A nanobody against a plastocyanin/azurin family copper-binding protein

A phenylalanine sits in a surface loop of our target, with a proline beside it and a pair of glutamates just beyond. A neighboring loop brings in a lysine, an arginine and a tyrosine, so this site is aromatic in the middle, acidic on one side and basic on the other. The target is a plastocyanin/azurin family copper-binding protein from Pseudomonadota, and the binder is a nanobody. All the structures here were modeled, and the effects on binding are estimates that no experiment has tested.

The target sequence: MLNKSITIFIAFLLSLSASANEMANVSIKKFEFIPKEITVKKGTKIRWTNNEKRQYHNVWFEEQGVPEPDYFFPEEYFEMEFNEVGTFPYRCGPHPKMTGVVIVTD

The starting nanobody: DVQLQASGGGSVQAGGSLRLSCVASQNVSSFEFMGWYRQVPGSQRERVALIYGTRLIYAGSVEGRFTISRDNAKNSIYLQMNNLKPEDSAVYYCRANLGDSYWGQGTQVTVSS

Numbering runs sequentially along each chain and follows no antibody scheme. That central phenylalanine is the target's Phe73, and in the starting model the binder's Phe33, Arg47 and Leu50 lay against it. On the acidic side, the binder's Arg47 and Arg95 formed salt bridges to the target's Glu76, with Arg95 also reaching Glu75. On the basic side, the binder's Glu32 paired with the target's Arg54. A script chose the edits, all in the nanobody, and each variant was built from the running best and compared with it.

We began in CDR3 with Gly99Val. As far as binding the target goes, it was predicted to be strongly detrimental. The glycine had only grazed the target's Lys53, and with valine there the binder could no longer be placed with confidence. So little contact was at stake that I suspect the loop itself, since glycine permits backbone angles that other residues adopt poorly.

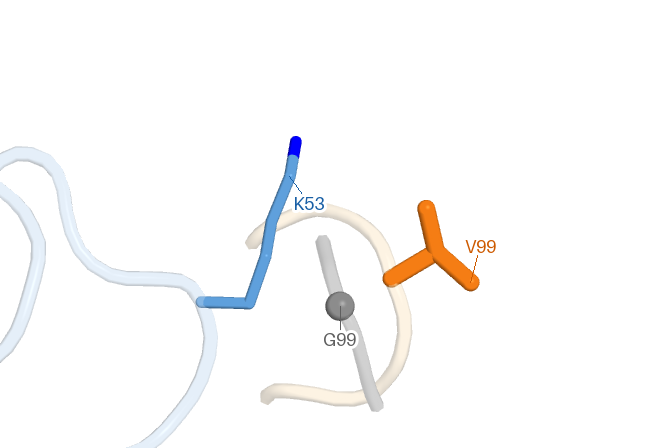
Gly99Val near the target's Lys53, with the old side chain in gray, the new one in orange and target residues in blue. Dashes in these pictures mark polar contacts in a single prediction; some don't hold up in repeat predictions, and the text doesn't count them.

Gly99Tyr, at the same position, left the predicted hold on the target looser than that of the running best. Again a faint contact with the target's Lys53 gave way to an uncertain pose. This fits a loop that prefers glycine, although the contacts do not tell us why tyrosine cost less than valine.

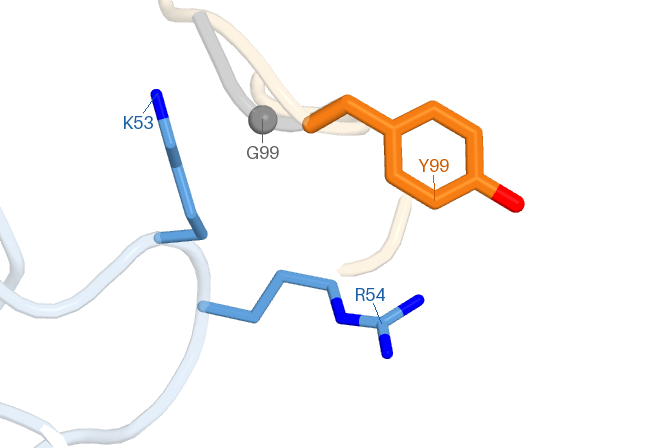
Gly99Tyr with the target's Lys53 and Arg54.

For the binder carrying Tyr52Lys/Arg95Ser/Gly99Ser, the modeled association was heavily disfavored relative to the running best. Tyr52 in CDR2 had rested against the target's Arg54 and Tyr56, hydrogen bonding to the Arg54 backbone and to Gln55. Arg95 had engaged the target's glutamates and its Pro74 backbone. A ring, a complementary charge and the glycine went together, no reliable pose remained, and we cannot divide the blame.

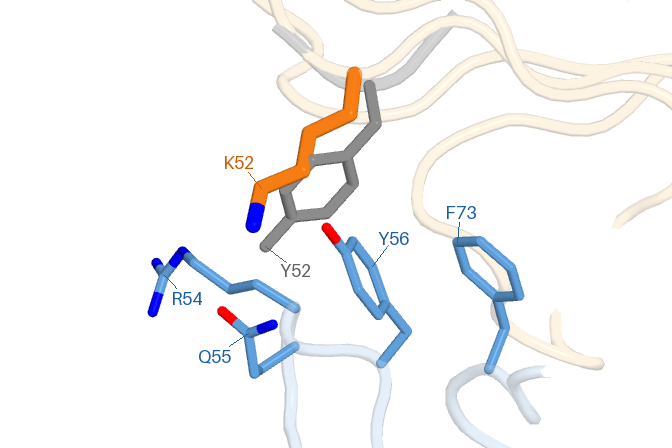
Tyr52Lys, with the variant laid onto the earlier design's pose, beside the target's Arg54, Gln55, Tyr56 and Phe73.

Next came Ser101Arg in CDR3, which was computed to be very harmful to binding. The serine had just brushed the target's Glu75, so you might expect an arginine to find a salt bridge. Instead the model settled on no clear arrangement. Perhaps a long cation was hard to accommodate where the binder's Arg95 already served that glutamate.

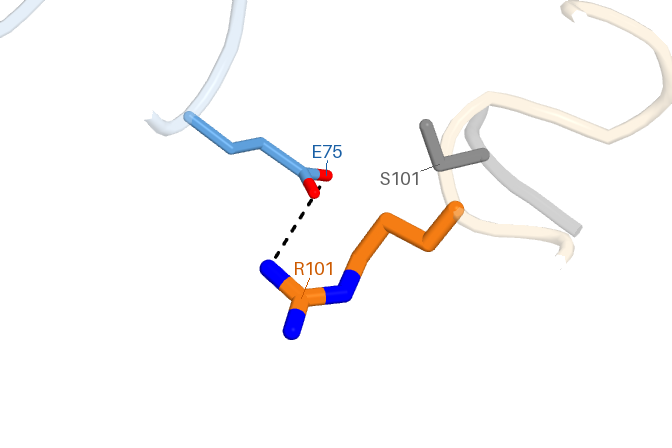
Ser101Arg beside the target's Glu75.

Phe33Met/Asp100Lys/Ser101Ala left the predicted hold much looser, with no trustworthy pose. Phe33 in CDR1 had covered the target's Phe73 and Pro74, while Asp100 and Ser101 lay at the fringe, near the target's Lys53 and Glu75 respectively. Trading a ring for a flexible chain could have hurt, as could putting a lysine near a lysine, but this variant did not separate them.

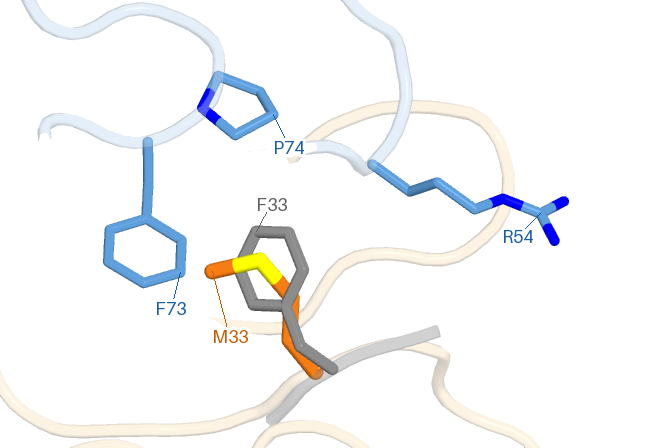
Phe33Met with the target's Arg54, Phe73 and Pro74.

With Leu98Asp in CDR3, the modeled association was favored over the running best. The leucine had made no lasting contact, whereas the aspartate hydrogen bonded through its backbone to the target's Arg54. Elsewhere, the binder's Ile57 came to rest on the target's Phe73. Because the new bond used the main chain, my reading is that the loop settled differently, perhaps helped by a negative charge near a basic patch. This variant became the running best.

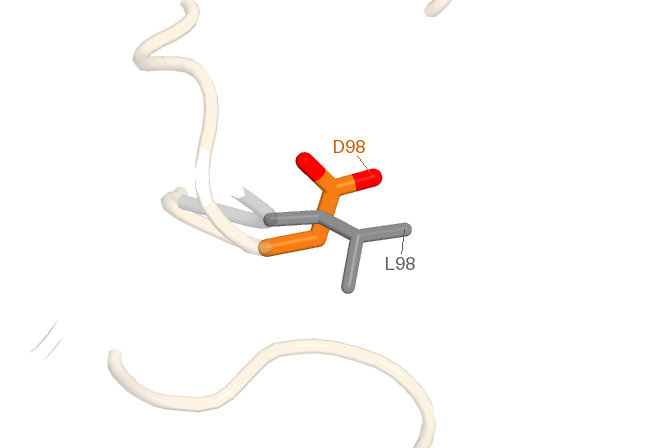
Leu98Asp, with no target residue close enough to be drawn.

On that background we had Gly99Ser, and for binding it was predicted to be severely detrimental. The glycine had been in only glancing contact with the target's Lys53 and Arg54, yet the serine variant had no dependable pose. Even a small polar side chain was costly, which strengthened the inference that this position needed glycine's backbone freedom.

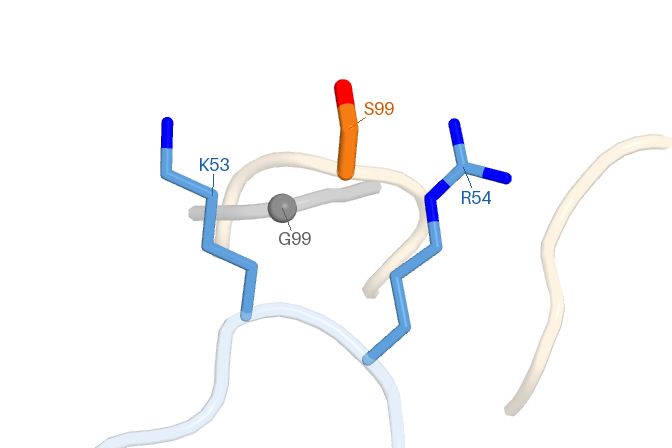
Gly99Ser near the target's Lys53 and Arg54.

Phe33Val loosened the computed hold considerably. The phenylalanine had lain across the target's Phe73 and Pro74, and with valine the binder's position became uncertain. An aromatic face suits both another aromatic ring and a proline ring, and a short branched side chain probably could not reproduce that fit.

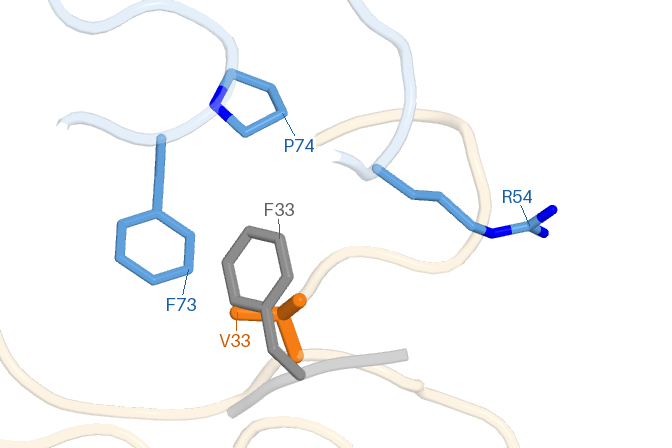
Phe33Val facing the target's Arg54, Phe73 and Pro74.

For the binder carrying Arg95Trp, the predicted association was strongly disfavored. Recall that this arginine made salt bridges to the target's Glu75 and Glu76 and a hydrogen bond to the Pro74 backbone. Tryptophan is bulky and uncharged, and no convincing complex emerged. Here the edit stood alone, so we can infer that the arginine itself mattered on the acidic side.

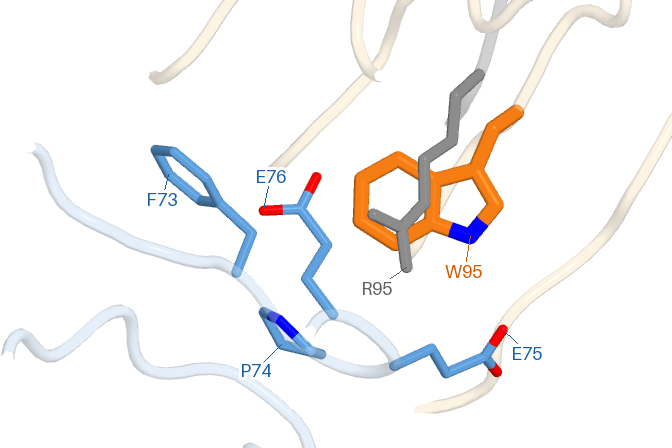
Arg95Trp with the target's Phe73, Pro74, Glu75 and Glu76.

Leu50Pro, in CDR2, was estimated to be highly detrimental to binding. The leucine had leaned on the target's Phe73, and the proline variant could not be reliably positioned. Proline lacks an amide hydrogen and restricts the backbone, so it may have distorted the stretch of chain that faces the target's ring.

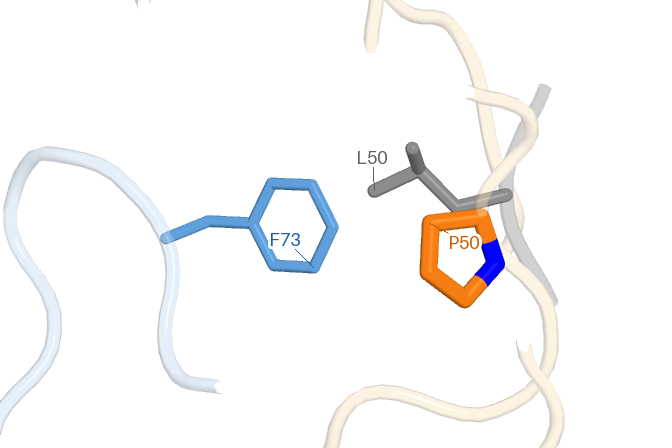
Leu50Pro next to the target's Phe73.

Asn97Asp left the modeled hold far looser than that of the running best. This CDR3 asparagine had hydrogen bonded to the target's Lys53 backbone at the start, though by now it only skimmed Lys53 and Arg54. An acid looks attractive beside those two, but the pose became doubtful. Possibly the amide was needed as a hydrogen bond donor, or an extra charge next to the binder's Asp98 unsettled the loop.

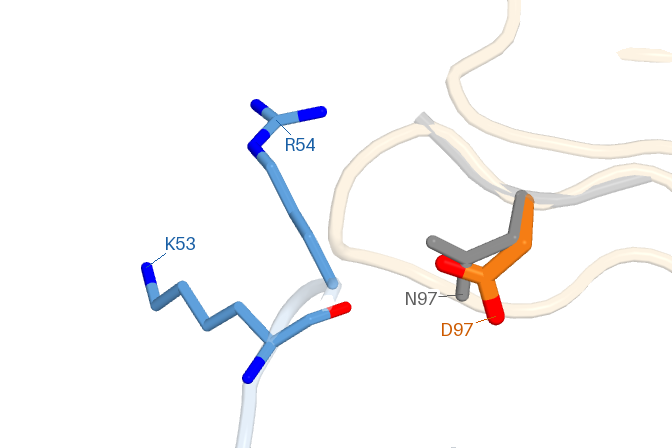
Asn97Asp near the target's Lys53 and Arg54.

With Phe33Leu, the computed association was again heavily disfavored. Leucine comes closer to phenylalanine in size than valine does, yet the packing on the target's Phe73 and Pro74 gave way to an unresolved pose. Being hydrophobic was apparently not enough, and the particular shape of the ring seemed to count.

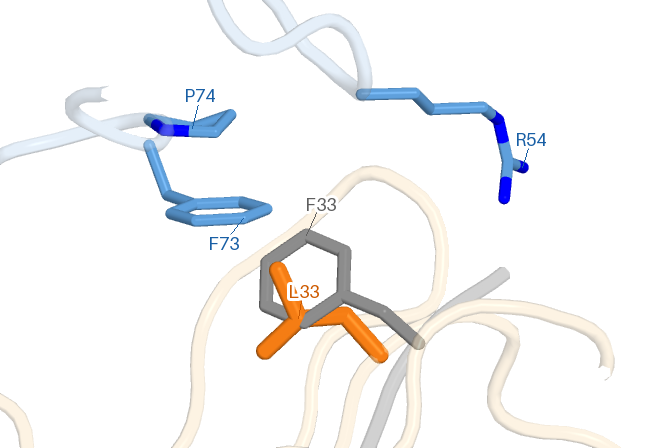
Phe33Leu facing the target's Arg54, Phe73 and Pro74.

Then came Arg55Lys/Asp98Leu/Gly99Phe, predicted to be very damaging to binding. The binder's Arg55 in CDR2 had hydrogen bonded to the target's Tyr56 and Tyr71 and lain against Tyr71. The variant shortened that side chain, reverted the aspartate whose backbone met the target's Arg54, and replaced the glycine. No credible pose resulted. Earlier variants made the changes at 98 and 99 suspect, so we learned little about the lysine.

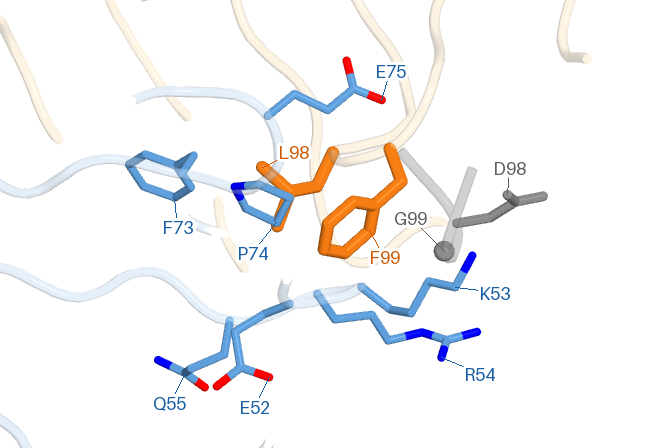
Gly99Phe and Asp98Leu, with the variant laid onto the earlier design's pose, shown with target residues including Lys53, Arg54, Phe73 and Glu75.

Glu32Ser/Leu50Ala/Tyr52His left the predicted hold tighter than that of the running best. In CDR1, the serine exchanged the glutamate's salt bridge to the target's Arg54 for a hydrogen bond and still lay against it. The alanine kept contact with the target's Phe73. The histidine, like the tyrosine, bonded to the target's Arg54 backbone and rested on Tyr56 and Phe73. Meanwhile the binder's Ile57 gained the target's Tyr56, and its Asp100 lost a salt bridge to the target's Lys53.

All three side chains were smaller, which may have let the surfaces nest more closely despite the lost charge pairs. No single edit can take the credit, and they went forward together in the new running best.

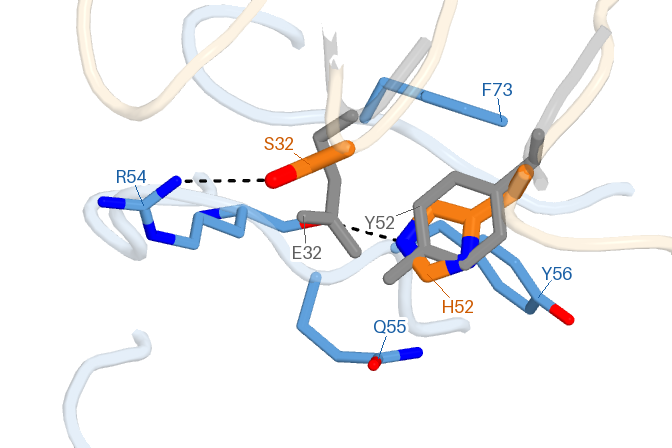
Tyr52His and Glu32Ser with the target's Arg54, Gln55, Tyr56 and Phe73.

For the binder carrying Phe33Val/Ala50Lys/Ile57Phe, the modeled association was sharply disfavored. All three original residues had touched the target's Phe73, with Phe33 also reaching Arg54 and Pro74, and Ile57 reaching Tyr56 and Tyr71. Afterward the binder had no well-defined placement. A charge and extra bulk may have suited this aromatic patch poorly, but Phe33Val had already been costly alone and could account for the result.

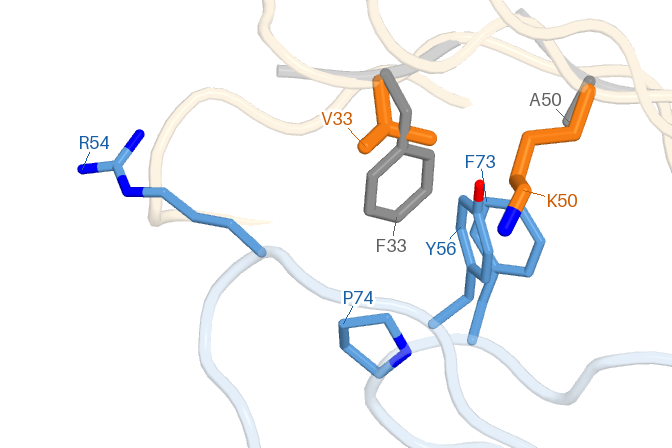
Phe33Val and Ala50Lys, with the variant laid onto the earlier design's pose, beside the target's Arg54, Tyr56, Phe73 and Pro74.

Phe33Tyr, as far as binding goes, was predicted to be strongly detrimental. The phenylalanine had fitted against the target's Arg54, Phe73 and Pro74, and adding just a hydroxyl left the pose in doubt. Taken with valine and leucine, this suggests a snug site that wanted the ring and had no room or partner for a polar tip.

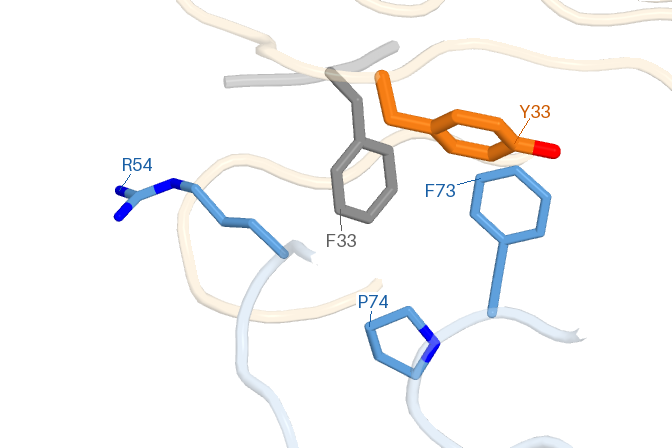
Phe33Tyr facing the target's Arg54, Phe73 and Pro74.

Arg55Trp/Arg95Ile/Asn97Glu left the computed hold much looser, without a believable pose. The binder's Arg55 was by then only lightly touching the target's Tyr56 and Tyr71. Arg95, however, still held the target's glutamates and Pro74 backbone, and Asn97 bonded to its Lys53 backbone. Removing that arginine and putting an acid at 97 both echoed earlier losses, so the tryptophan could not be judged separately.

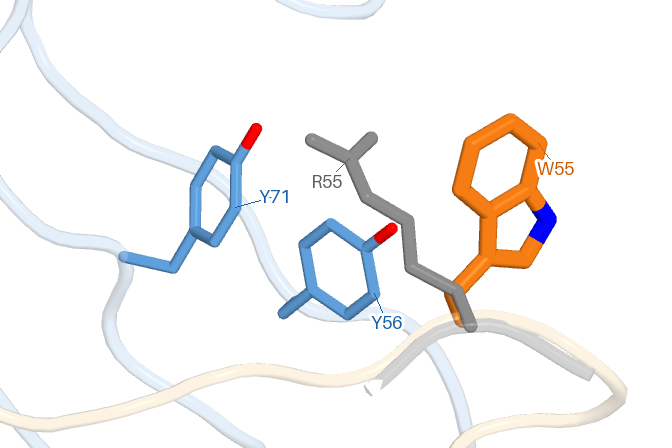
Arg55Trp, with the variant laid onto the earlier design's pose, near the target's Tyr56 and Tyr71.

With Leu56Pro in CDR2, the predicted association was favored over the running best. Neither residue made a persistent contact with the target, so the contacts do not explain the gain. One possibility is that proline steadied the backbone between the binder's Arg55 and Ile57, which both face the target's tyrosines. The edit was kept.

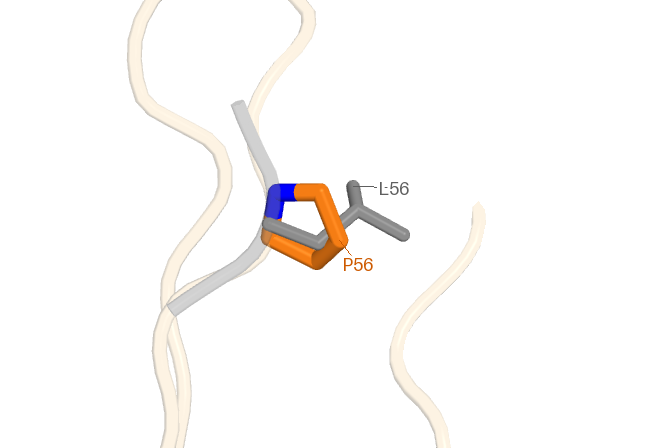
Leu56Pro, with no target residue near enough to be drawn.

That made Glu32Ser/Leu50Ala/Tyr52His/Leu56Pro/Leu98Asp the best design overall. It was predicted to bind far better than the starting nanobody, though its modeled interface was only moderately confident.

The final sequence: DVQLQASGGGSVQAGGSLRLSCVASQNVSSFSFMGWYRQVPGSQRERVAAIHGTRPIYAGSVEGRFTISRDNAKNSIYLQMNNLKPEDSAVYYCRANDGDSYWGQGTQVTVSS

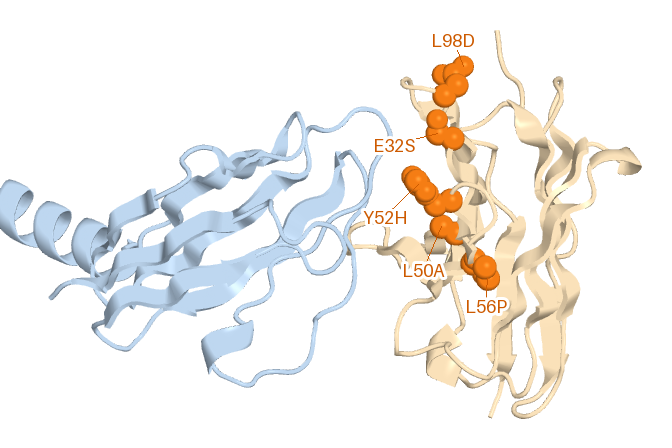
The whole final complex, with the target in pale blue, the binder in pale orange and the side chains that differ from the start as orange spheres.

So what does this target want from a binder? Around its Phe73, the predictions favor a close, largely nonpolar fit, with phenylalanine at binder position 33 also covering the target's Pro74. The best design completed that surface with a small residue at 50, histidine at 52 and isoleucine at 57, while its Arg55 hydrogen bonded to the target's Tyr56 and Tyr71. On the acidic side, the predictions favor arginine at 95, which paired with the target's Glu75. The binder's framework Arg47 and Tyr37 held the target's Glu76, although neither was ever varied.

Toward the target's Lys53 and Arg54, the models favor hydrogen bonds, supplied by the binder's Ser32, His52, Asn97 and the backbone of Asp98. They also favor glycine at 99 and proline at 56, probably for loop shape. They argue against replacing the binder's Phe33, Arg95 or Gly99, against proline at 50, and against adding an acid at 97 or an arginine at 101 simply because an opposite charge lies nearby.